# Affinity maturation of a nanobody against an LpdD-like chaperone-like domain

Target, an LpdD-like chaperone-like domain-containing protein from the Asgard group (possibly one domain of it): MILEKKAGRHIIYLDTKEIGEDLLVTIYGGDEHHIGGVATAYPTESHYRDATTISVSTITLPGHKDYIVANSAAEKICKALEVPTIVTVGIHYDNASRKEIEEIISVVDALVEEAIARYQKAE

Starting binder, a nanobody: QVQLVESGGGLVQPGGSLRLSCAASGFTFSKHLMNWYRQVPGQGLEWVTSITRAGLIYYADSVKGRFTVSRDNPKSTVSLQMNSLKPEDTGVYYCMAQKTFLSKEKHWGQGTQVTVSS

Predicted starting complex, target first:
């Protein structure tokens, strides 16, 4: 599925692809398209009712802060949907202000929450 | 053979309570997330709540604060406590099992009728 939401002067996209019962999520937007961060999250087995732990592995690309967003998104999606999840993030705004960065983070979180909700509603 | 059997439906006055139960067999219950759906007259199938393998719980906005889902893995049952019932809660309630939210294979029960009327 593709979701989108405006964050300041650009639109941020969240695109999901199901690979069997695994989830690949790409989050991108801004002045240039690239991949600055990649995170993977996996549910792990537990012997007890508080059963799901999340293991997160992160690959950072040089000069990019997208891995922080990728980590957060991968953890949230994997915890909520309990499926292996890979998130790639490539968001770049030329000369981004602090206010714009905060809005981008808020918009990405909203897109992630909407994606989770759509999968939980069996849509 | 996979089987889900709902029970506990009935007629109740507005403001009343009911407890639904779903007994499962023929699959590894603890490895499935469990869902409640309802078929409301004149509408499509509506998601009500999910309880995951990890015990995380999600509710539709229309039932939050009134409905409580729980599961008992040793007994292979999922239950739905419905409080402060409203006429708009009337419908056939189904439990559904799937391995993950992404699973295309879904196992459905036959449903139990809930009627909220004065």
């Amino acid at each position: 599925m593709i979701l989108e939401k405006k964050a300041g002067r650009h639109i941020i996209y969240l695109d999901t692809k199901e690979i069997g019962e695994d989830l690949l999520v790409t989050i991108y937007g801004g002045d240039e398209h690239h991949i600055g961060g990649v995170a993977t999250a996996y549910p792990t087995e537990s012997h007890y009712r508080d059963a799901t732990t999340i293991s997160v592995s992160t690959i950072t690309l040089p000069g990019h802060k997208d891995y922080i967003v990728a980590n957060s998104a991968a953890e949230k999606i994997c915890k909520a949907l309990e499926v292996p999840t890979i998130v790639t993030v490539g968001i770049h705004y030329d000369n981004a202000s602090r206010k714009e960065i905060e809005e981008i983070i808020s918009v990405v979180d909203a897109l992630v929450e909407e994606a989770i909700a759509r999968y939980q509603k069996a849509e | 053979q996979v089987q889900l059997v709902e029970s506990g439906g009935g007629l109740v006055q507005p403001g009343g309570s009911l407890r639904l139960s779903c007994a499962a067999s023929g699959f590894t219950f603890s490895k499935h997330l469990m869902n409640w759906y309802r078929q409301v007259p004149g509408q499509g199938l509506e998601w009500v709540t999910s309880i995951t393998r990890a015990g995380l719980i999600y509710y539709a906005d229309s039932v939050k604060g009134r409905f409580t889902v729980s599961r008992d893995n040793p007994k292979s049952t999922v239950s739905l406590q419905m409080n402060s019932l409203k006429p708009e809660d009337t419908g056939v309630y189904y439990c559904m099992a799937q391995k993950t939210f992404l699973s295309k294979e879904k196992h459905w029960g036959q449903g139990t009728q809930v009627t909220v009327s004065s």

Residues were numbered sequentially along each chain shown. Every structure was computed, and each reported effect came from a structure prediction model's score for the interface, not from a measurement. Whether any of these designs really binds is unknown.

The modelled site on the target combined a strand and loop bearing Glu18, Glu21 and Leu23, a segment running from Lys79 to Val83, and the chain's end from Ile116 to Glu123. It mixed several acidic residues with greasy patches.

In the starting model, the binder's second loop (CDR2) lay along Lys79 to Glu82. There its Arg53 formed a salt bridge with target Glu82, and its Thr52, Ala54, Leu56 and Tyr58 made further contacts. The third loop (CDR3) reached the rest: Thr100 met Val83, Phe101 covered Leu81, Tyr119 and Gln120, Leu102 sat among Glu18, Glu21, Leu23, Val83 and Tyr119, and Ser103 hydrogen-bonded to Glu21. Framework residue Trp47 rested against Lys121.

Each mutant below was built on the running best, meaning the best design up to that point.

## 1. Phe101His + Leu102His

This pair of CDR3 changes was predicted to make binding weaker, so the starting design remained the running best. Both histidines kept the target contacts of the residues they replaced, and His102 added a hydrogen bond to the backbone of Glu21. Elsewhere, however, the binder's Arg53 lost its salt bridge with Glu82. Polar rings may suit this partly greasy surface less well, but the two changes were not separated.

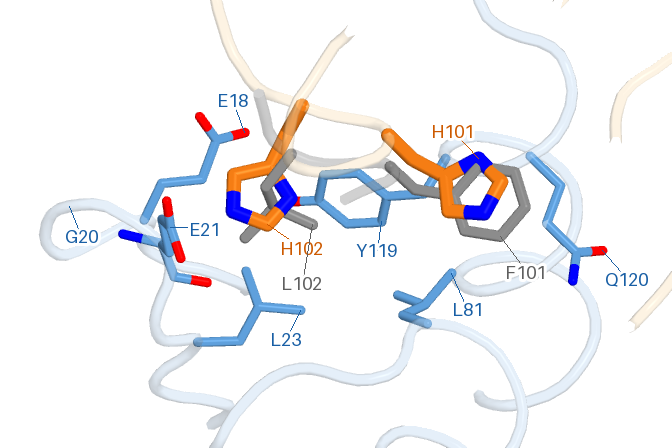
Phe101His + Leu102His, with the old side chains in gray, the new ones in orange and target residues including Glu21, Leu81 and Tyr119 in blue. In every panel, a dashed line is a polar contact in that particular model; the text goes by what most predictions agree on, which may be fewer bonds.

## 2. Leu102Met

For the Leu102Met mutant, the predicted binding affinity declined, and the running best was unchanged. Met102 held every contact Leu102 had made and also reached target Leu81. The one recorded loss was a backbone hydrogen bond from the binder's Ala54 to Glu82. The contacts at position 102 therefore do not explain the decline; they show only that another greasy side chain was not an equal substitute.

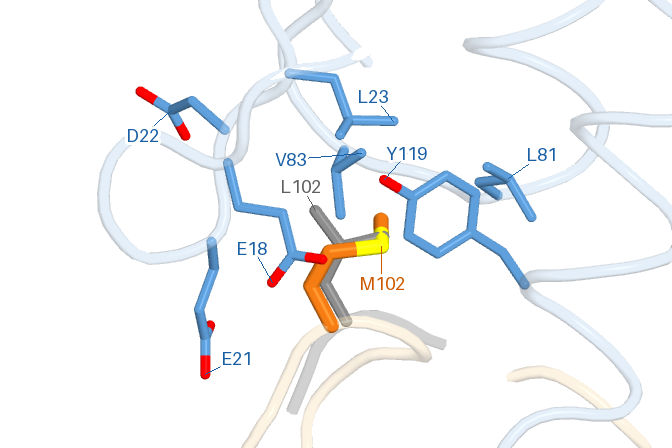
Leu102Met in CDR3, beside target residues including Glu18, Leu23, Val83 and Tyr119.

## 3. Leu33Ala

With Leu33Ala applied, contact with the target was predicted to strengthen, and this mutant became the running best. Leu33, in the first loop (CDR1), had no steady contact with the target, and Ala33 only grazed Glu82. The gains came elsewhere: Trp47 now also met Gln120, and Lys106 packed against Glu123 and hydrogen-bonded to its backbone. Thr52 lost its hydrogen bond to Glu82. The smaller side chain may have let neighboring parts of the binder settle differently.

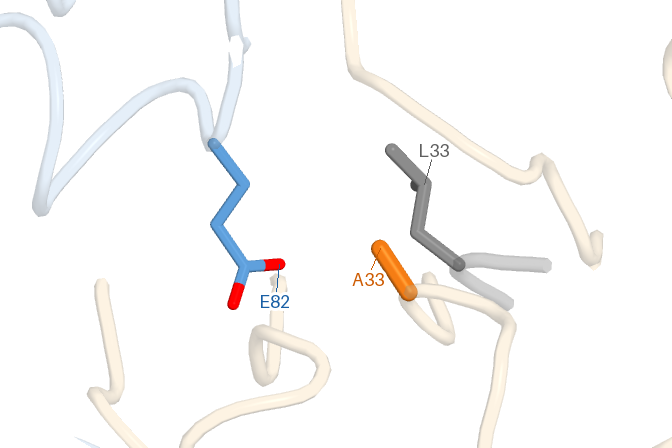
Leu33Ala in CDR1, beside target residue Glu82.

## 4. Lys31Arg + Glu105Asp

Together, these changes were predicted to have a neutral influence on binding, and the running best stayed in place. Position 31 is in CDR1 and position 105 in CDR3, and neither touched the target steadily before or after. Each change also kept its charge, which fits the small effect. Ser103 lost its hydrogen bond to Glu21, with no clear predicted cost.

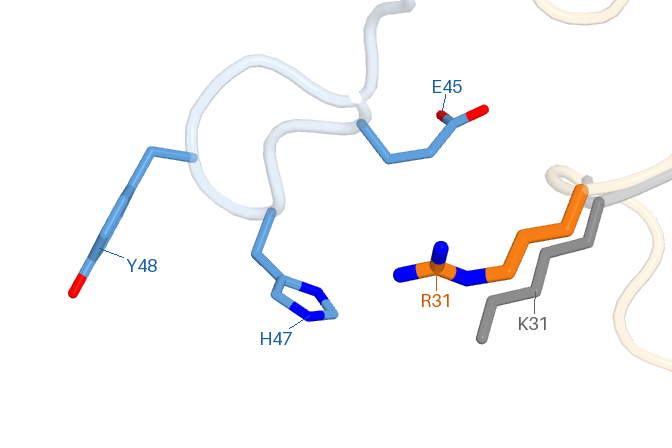
Lys31Arg, one of the two changes, beside target residues Glu45, His47 and Tyr48.

## 5. Ile57Pro + Phe101Pro

Incorporating these two prolines was predicted to boost affinity, and the mutant became the running best. Position 57, in CDR2, made no steady contact with either residue. At 101, proline kept the packing on Leu81 but gave up Phe101's contact with Gln120. Thr52 gained contact with Ala80, while framework Leu45 lost Glu123. Proline is rigid, so it may have steadied a loop, though this mutant alone cannot say which change helped.

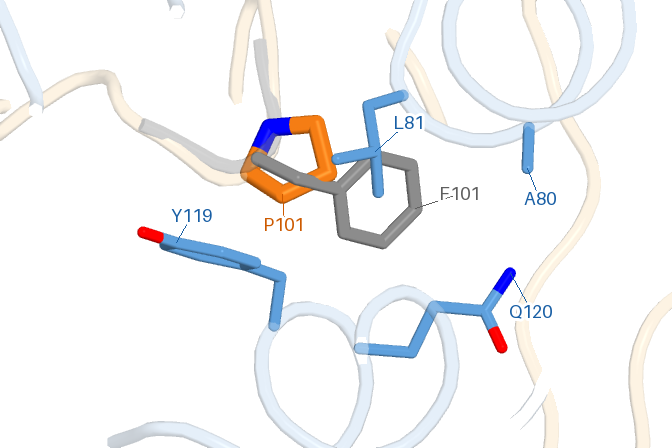
Phe101Pro, one of the two changes, beside target residues Ala80, Leu81, Tyr119 and Gln120.

## 6. Leu56Ile

Leu56Ile was predicted to make binding no different, so the running best stood. Leu56, in CDR2, packed on target Lys79, and Ile56 did the same. The two side chains are alike in size and greasiness, which fits the result. A new hydrogen bond between the binder's Ser30 and target Asp50 brought no clear predicted gain.

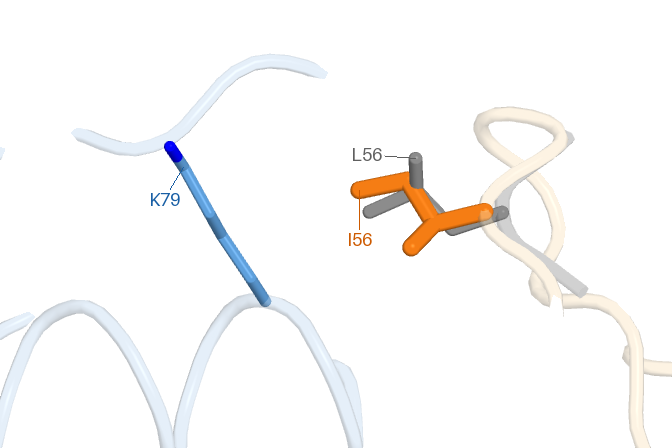
Leu56Ile in CDR2, beside target residue Lys79.

## 7. Leu56Ser

For the Leu56Ser mutant, predicted affinity held steady, and the running best was kept. Serine is smaller and polar, and it made only slight contact with Lys79 where leucine had packed against it. Losing most of that contact had little predicted effect, suggesting that it contributed little.

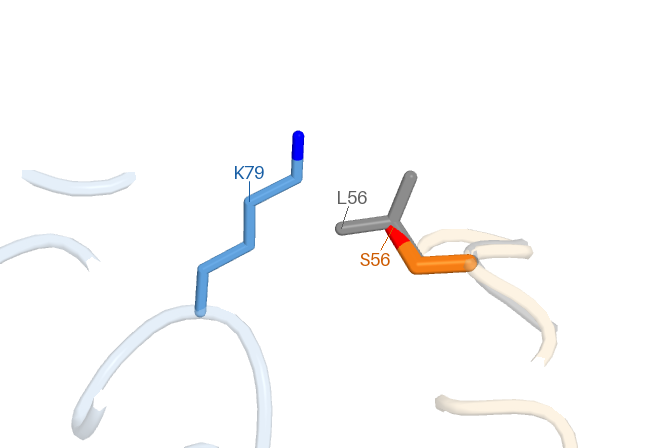
Leu56Ser in CDR2, beside target residue Lys79.

## 8. Pro101Phe

With Pro101Phe applied, binding was predicted to persist unchanged, and the running best kept Pro101. This change restored the original phenylalanine while leaving Pro57 in place. Phe101 touched Ala80 and Gln120 as well as Leu81, Lys31 formed a salt bridge with Glu45, and Thr100 hydrogen-bonded to Glu21, all without a clear predicted gain. Since Pro57 without Pro101 scored about as well as the pair, Ile57Pro probably accounted for most of the earlier improvement.

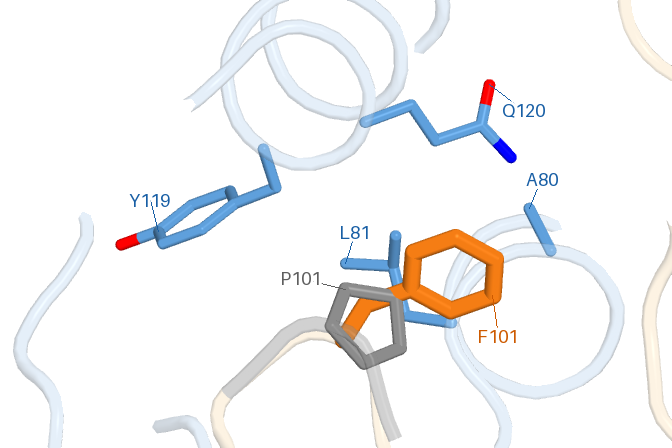
Pro101Phe in CDR3, beside target residues Ala80, Leu81, Tyr119 and Gln120.

## 9. Leu56Phe

Leu56Phe, within the binding region, was predicted to have a neutral influence on binding, and the running best did not change. The larger aromatic ring packed on Lys79, just as leucine had. Its extra size reached no further target residue, which may be why it brought no benefit.

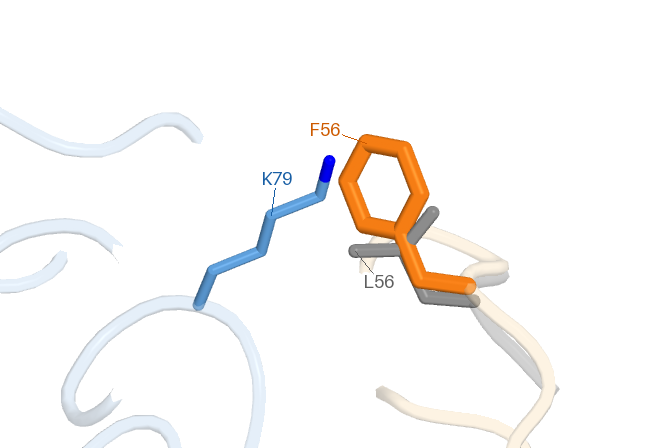
Leu56Phe in CDR2, beside target residue Lys79.

## 10. Gln98Arg + Pro101Phe

Incorporating this CDR3 pair was predicted not to alter affinity, so neither change was carried forward. Gln98 had made no steady contact, whereas Arg98 hydrogen-bonded to the backbone of Gln120 and Ala122. Phe101 again covered Ala80, Leu81 and Gln120, framework Tyr37 packed on Glu123, and Thr100 hydrogen-bonded to Glu21. The added contacts do not explain the flat result, and this mutant does not show what Arg98 does alone.

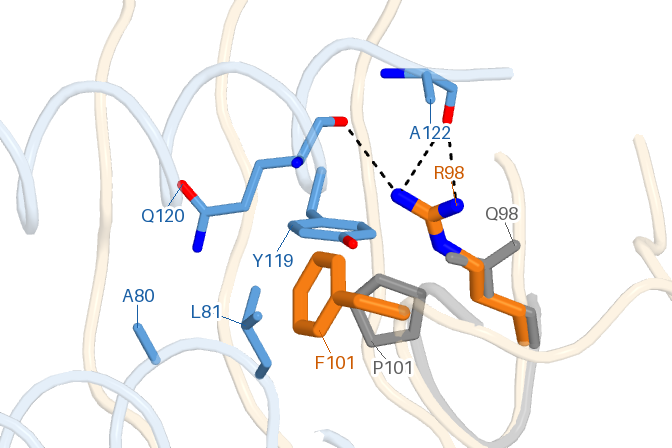
Gln98Arg + Pro101Phe in CDR3, beside target residues including Leu81, Gln120 and Ala122.

## 11. Arg53His

Arg53His was predicted to make binding much weaker, and the running best was retained. In CDR2, Arg53 had joined target Glu82 through a salt bridge, packing, and hydrogen bonds made by both its side chain and its backbone. His53 kept the packing, the backbone's hydrogen bond and one from its side chain, but lost the salt bridge. Arginine's dependable positive charge probably suits acidic Glu82 better than histidine, which is often neutral.

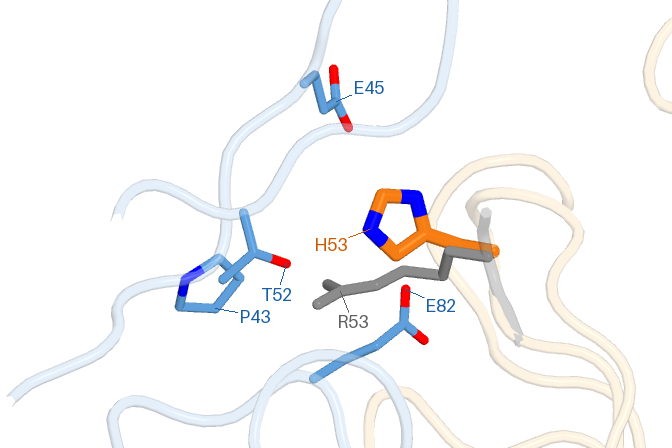
Arg53His in CDR2, beside target residues Pro43, Glu45, Thr52 and Glu82.

## 12. Leu102Lys

For the Leu102Lys mutant, predicted affinity declined, leaving the running best as it was. Lys102 formed a salt bridge with Glu18 and still packed on Glu18 and Tyr119, but it gave up Leu102's contacts with Glu21 and Val83. Thr100 picked up contacts with Glu21. The new charge pairing apparently did not make up for the lost greasy side chain.

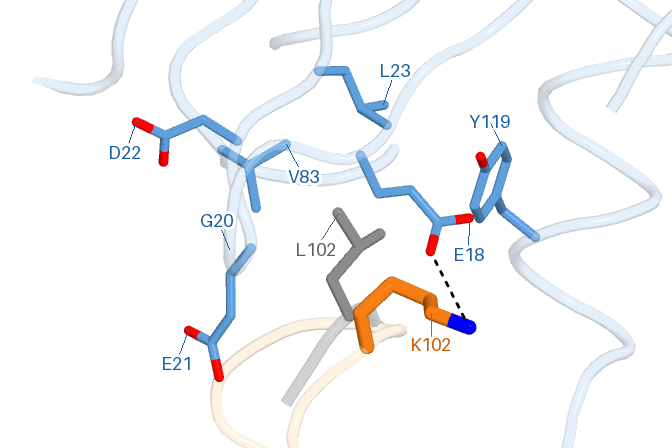
Leu102Lys in CDR3, beside target residues including Glu18, Glu21, Val83 and Tyr119.

## 13. Thr100Val

With Thr100Val applied, contact with the target was predicted to weaken, and the running best held. Thr100 had packed on Val83, while Val100 packed on Val83, Glu21 and Glu82. The mutant thus lost affinity in the prediction despite touching more of the target. The contacts do not explain this, although valine does lack threonine's polar hydroxyl group.

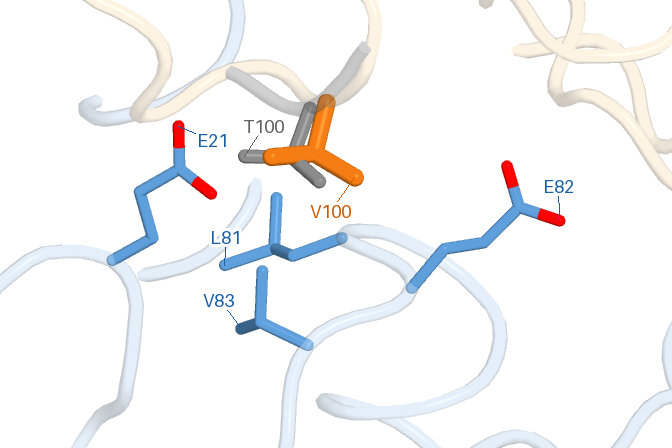
Thr100Val in CDR3, beside target residues Glu21, Leu81, Glu82 and Val83.

## 14. Thr52Arg

Thr52Arg, in CDR2, was predicted to disfavor binding strongly, so the running best kept threonine. Arg52 still packed on Ala80 and Glu82 and added a hydrogen bond to the backbone of Ala80. Those contacts alone would not suggest a large loss. A much bulkier side chain may fit poorly here, but the contact record does not settle it.

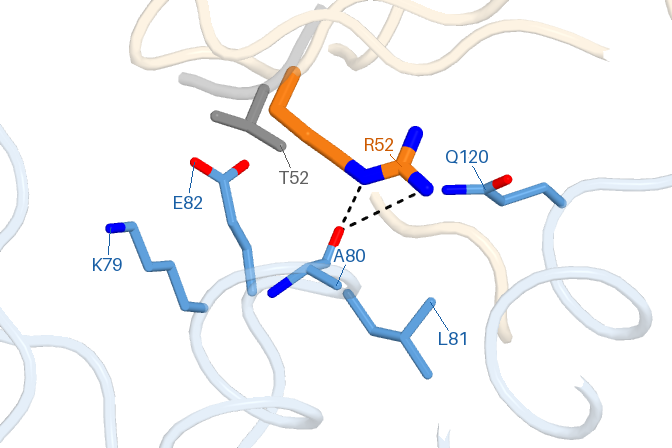
Thr52Arg in CDR2, beside target residues including Lys79, Ala80 and Glu82.

## 15. Gln98Arg

Incorporating Gln98Arg by itself was predicted to boost affinity, and the mutant became the running best, with Pro101 kept. Arg98 made the same hydrogen bonds to the backbone of Gln120 and Ala122 as it had beside Phe101. Here Tyr37 also hydrogen-bonded to the backbone of Lys121, and both Tyr37 and Leu45 packed on Glu123. A long, polar arginine can reach backbone that glutamine did not contact, which may underlie the gain.

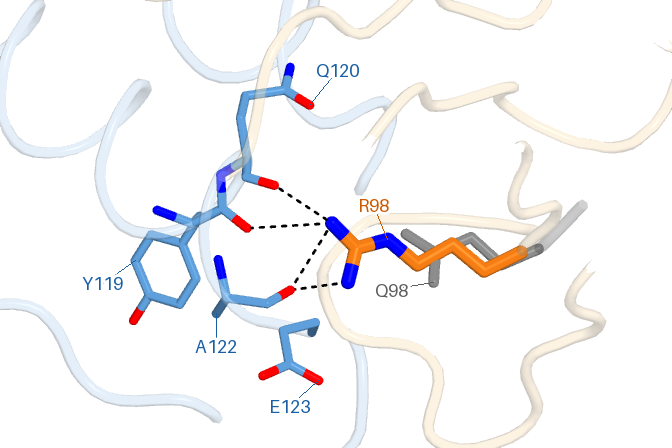
Gln98Arg in CDR3, beside target residues Tyr119, Gln120, Ala122 and Glu123.

## 16. Arg53Tyr + Arg98Thr

These changes together were predicted to make binding far weaker, and the running best remained. Tyr53 packed on target Thr52 and Glu82 and kept its backbone's hydrogen bond to Glu82, but lost the salt bridge and the side chain's hydrogen bond. Thr98 touched nothing steadily. Tyr37, Tyr58 and Lys106 each lost a contact too. Losing two positive charges beside an acidic surface probably hurt, though the shares of the two changes cannot be separated.

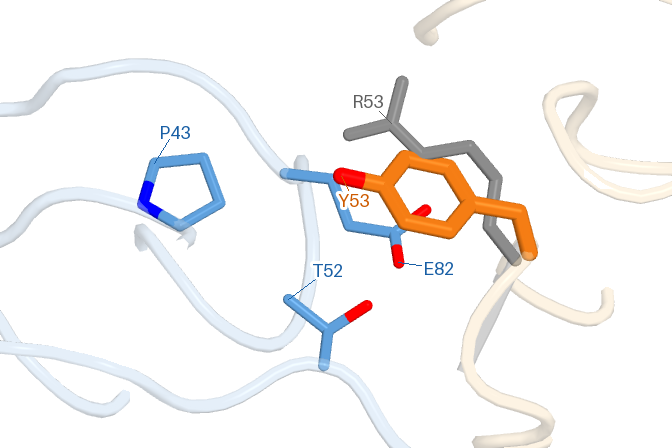
Arg53Tyr, one of the two changes, beside target residues Pro43, Thr52 and Glu82.

## 17. Leu56Met

For the Leu56Met mutant, predicted affinity held steady, and the running best kept Leu56. Met56 made no steady contact with the target, whereas Leu56 had packed on Lys79. As with serine, giving up this contact carried no clear predicted cost.

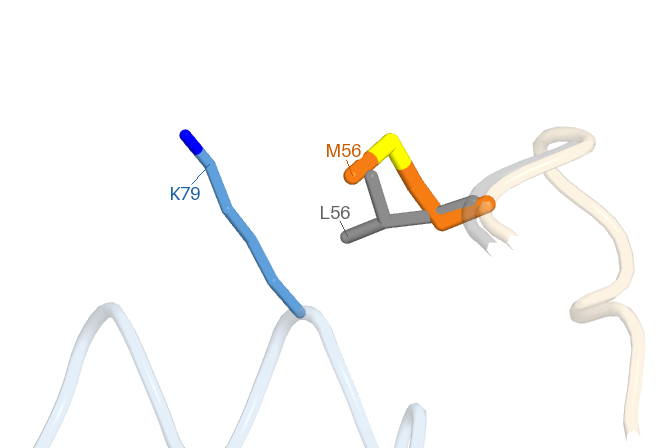
Leu56Met in CDR2, beside target residue Lys79.

## The best design

The overall best was the Gln98Arg mutant, which carried Leu33Ala, Ile57Pro, Gln98Arg and Phe101Pro relative to the start. It was predicted to bind far better than the starting design.

Final binder: QVQLVESGGGLVQPGGSLRLSCAASGFTFSKHAMNWYRQVPGQGLEWVTSITRAGLPYYADSVKGRFTVSRDNPKSTVSLQMNSLKPEDTGVYYCMARKTPLSKEKHWGQGTQVTVSS

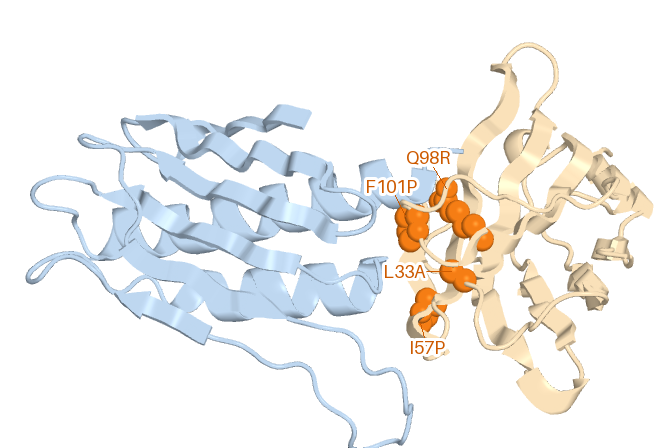
The whole final complex, with the target in pale blue, the binder in pale orange and the side chains that differ from the start as orange spheres.

## What this target wants from a binder

The predictions favor arginine at position 53, where its charge and hydrogen bonds meet target Glu82. Histidine there was much worse, and tyrosine was too, though it was tested alongside a second change. They also favor leucine at 102, among Glu18, Glu21, Val83 and Tyr119: methionine and lysine each fell short, as did histidine within a pair.

Threonine was preferred at 52 over arginine and at 100 over valine, even though both replacements kept or added contacts. Arginine at 98 helped by reaching the backbone near the target's end, but only when proline, not phenylalanine, sat at 101. Alanine at 33 and, probably, proline at 57 helped without much direct contact of their own.

Position 56 tolerated isoleucine, serine, phenylalanine and methionine alike, so it offers freedom more than affinity. The main things to avoid are removing the positive charge facing Glu82, replacing Leu102, and assuming that more contacts mean stronger predicted binding.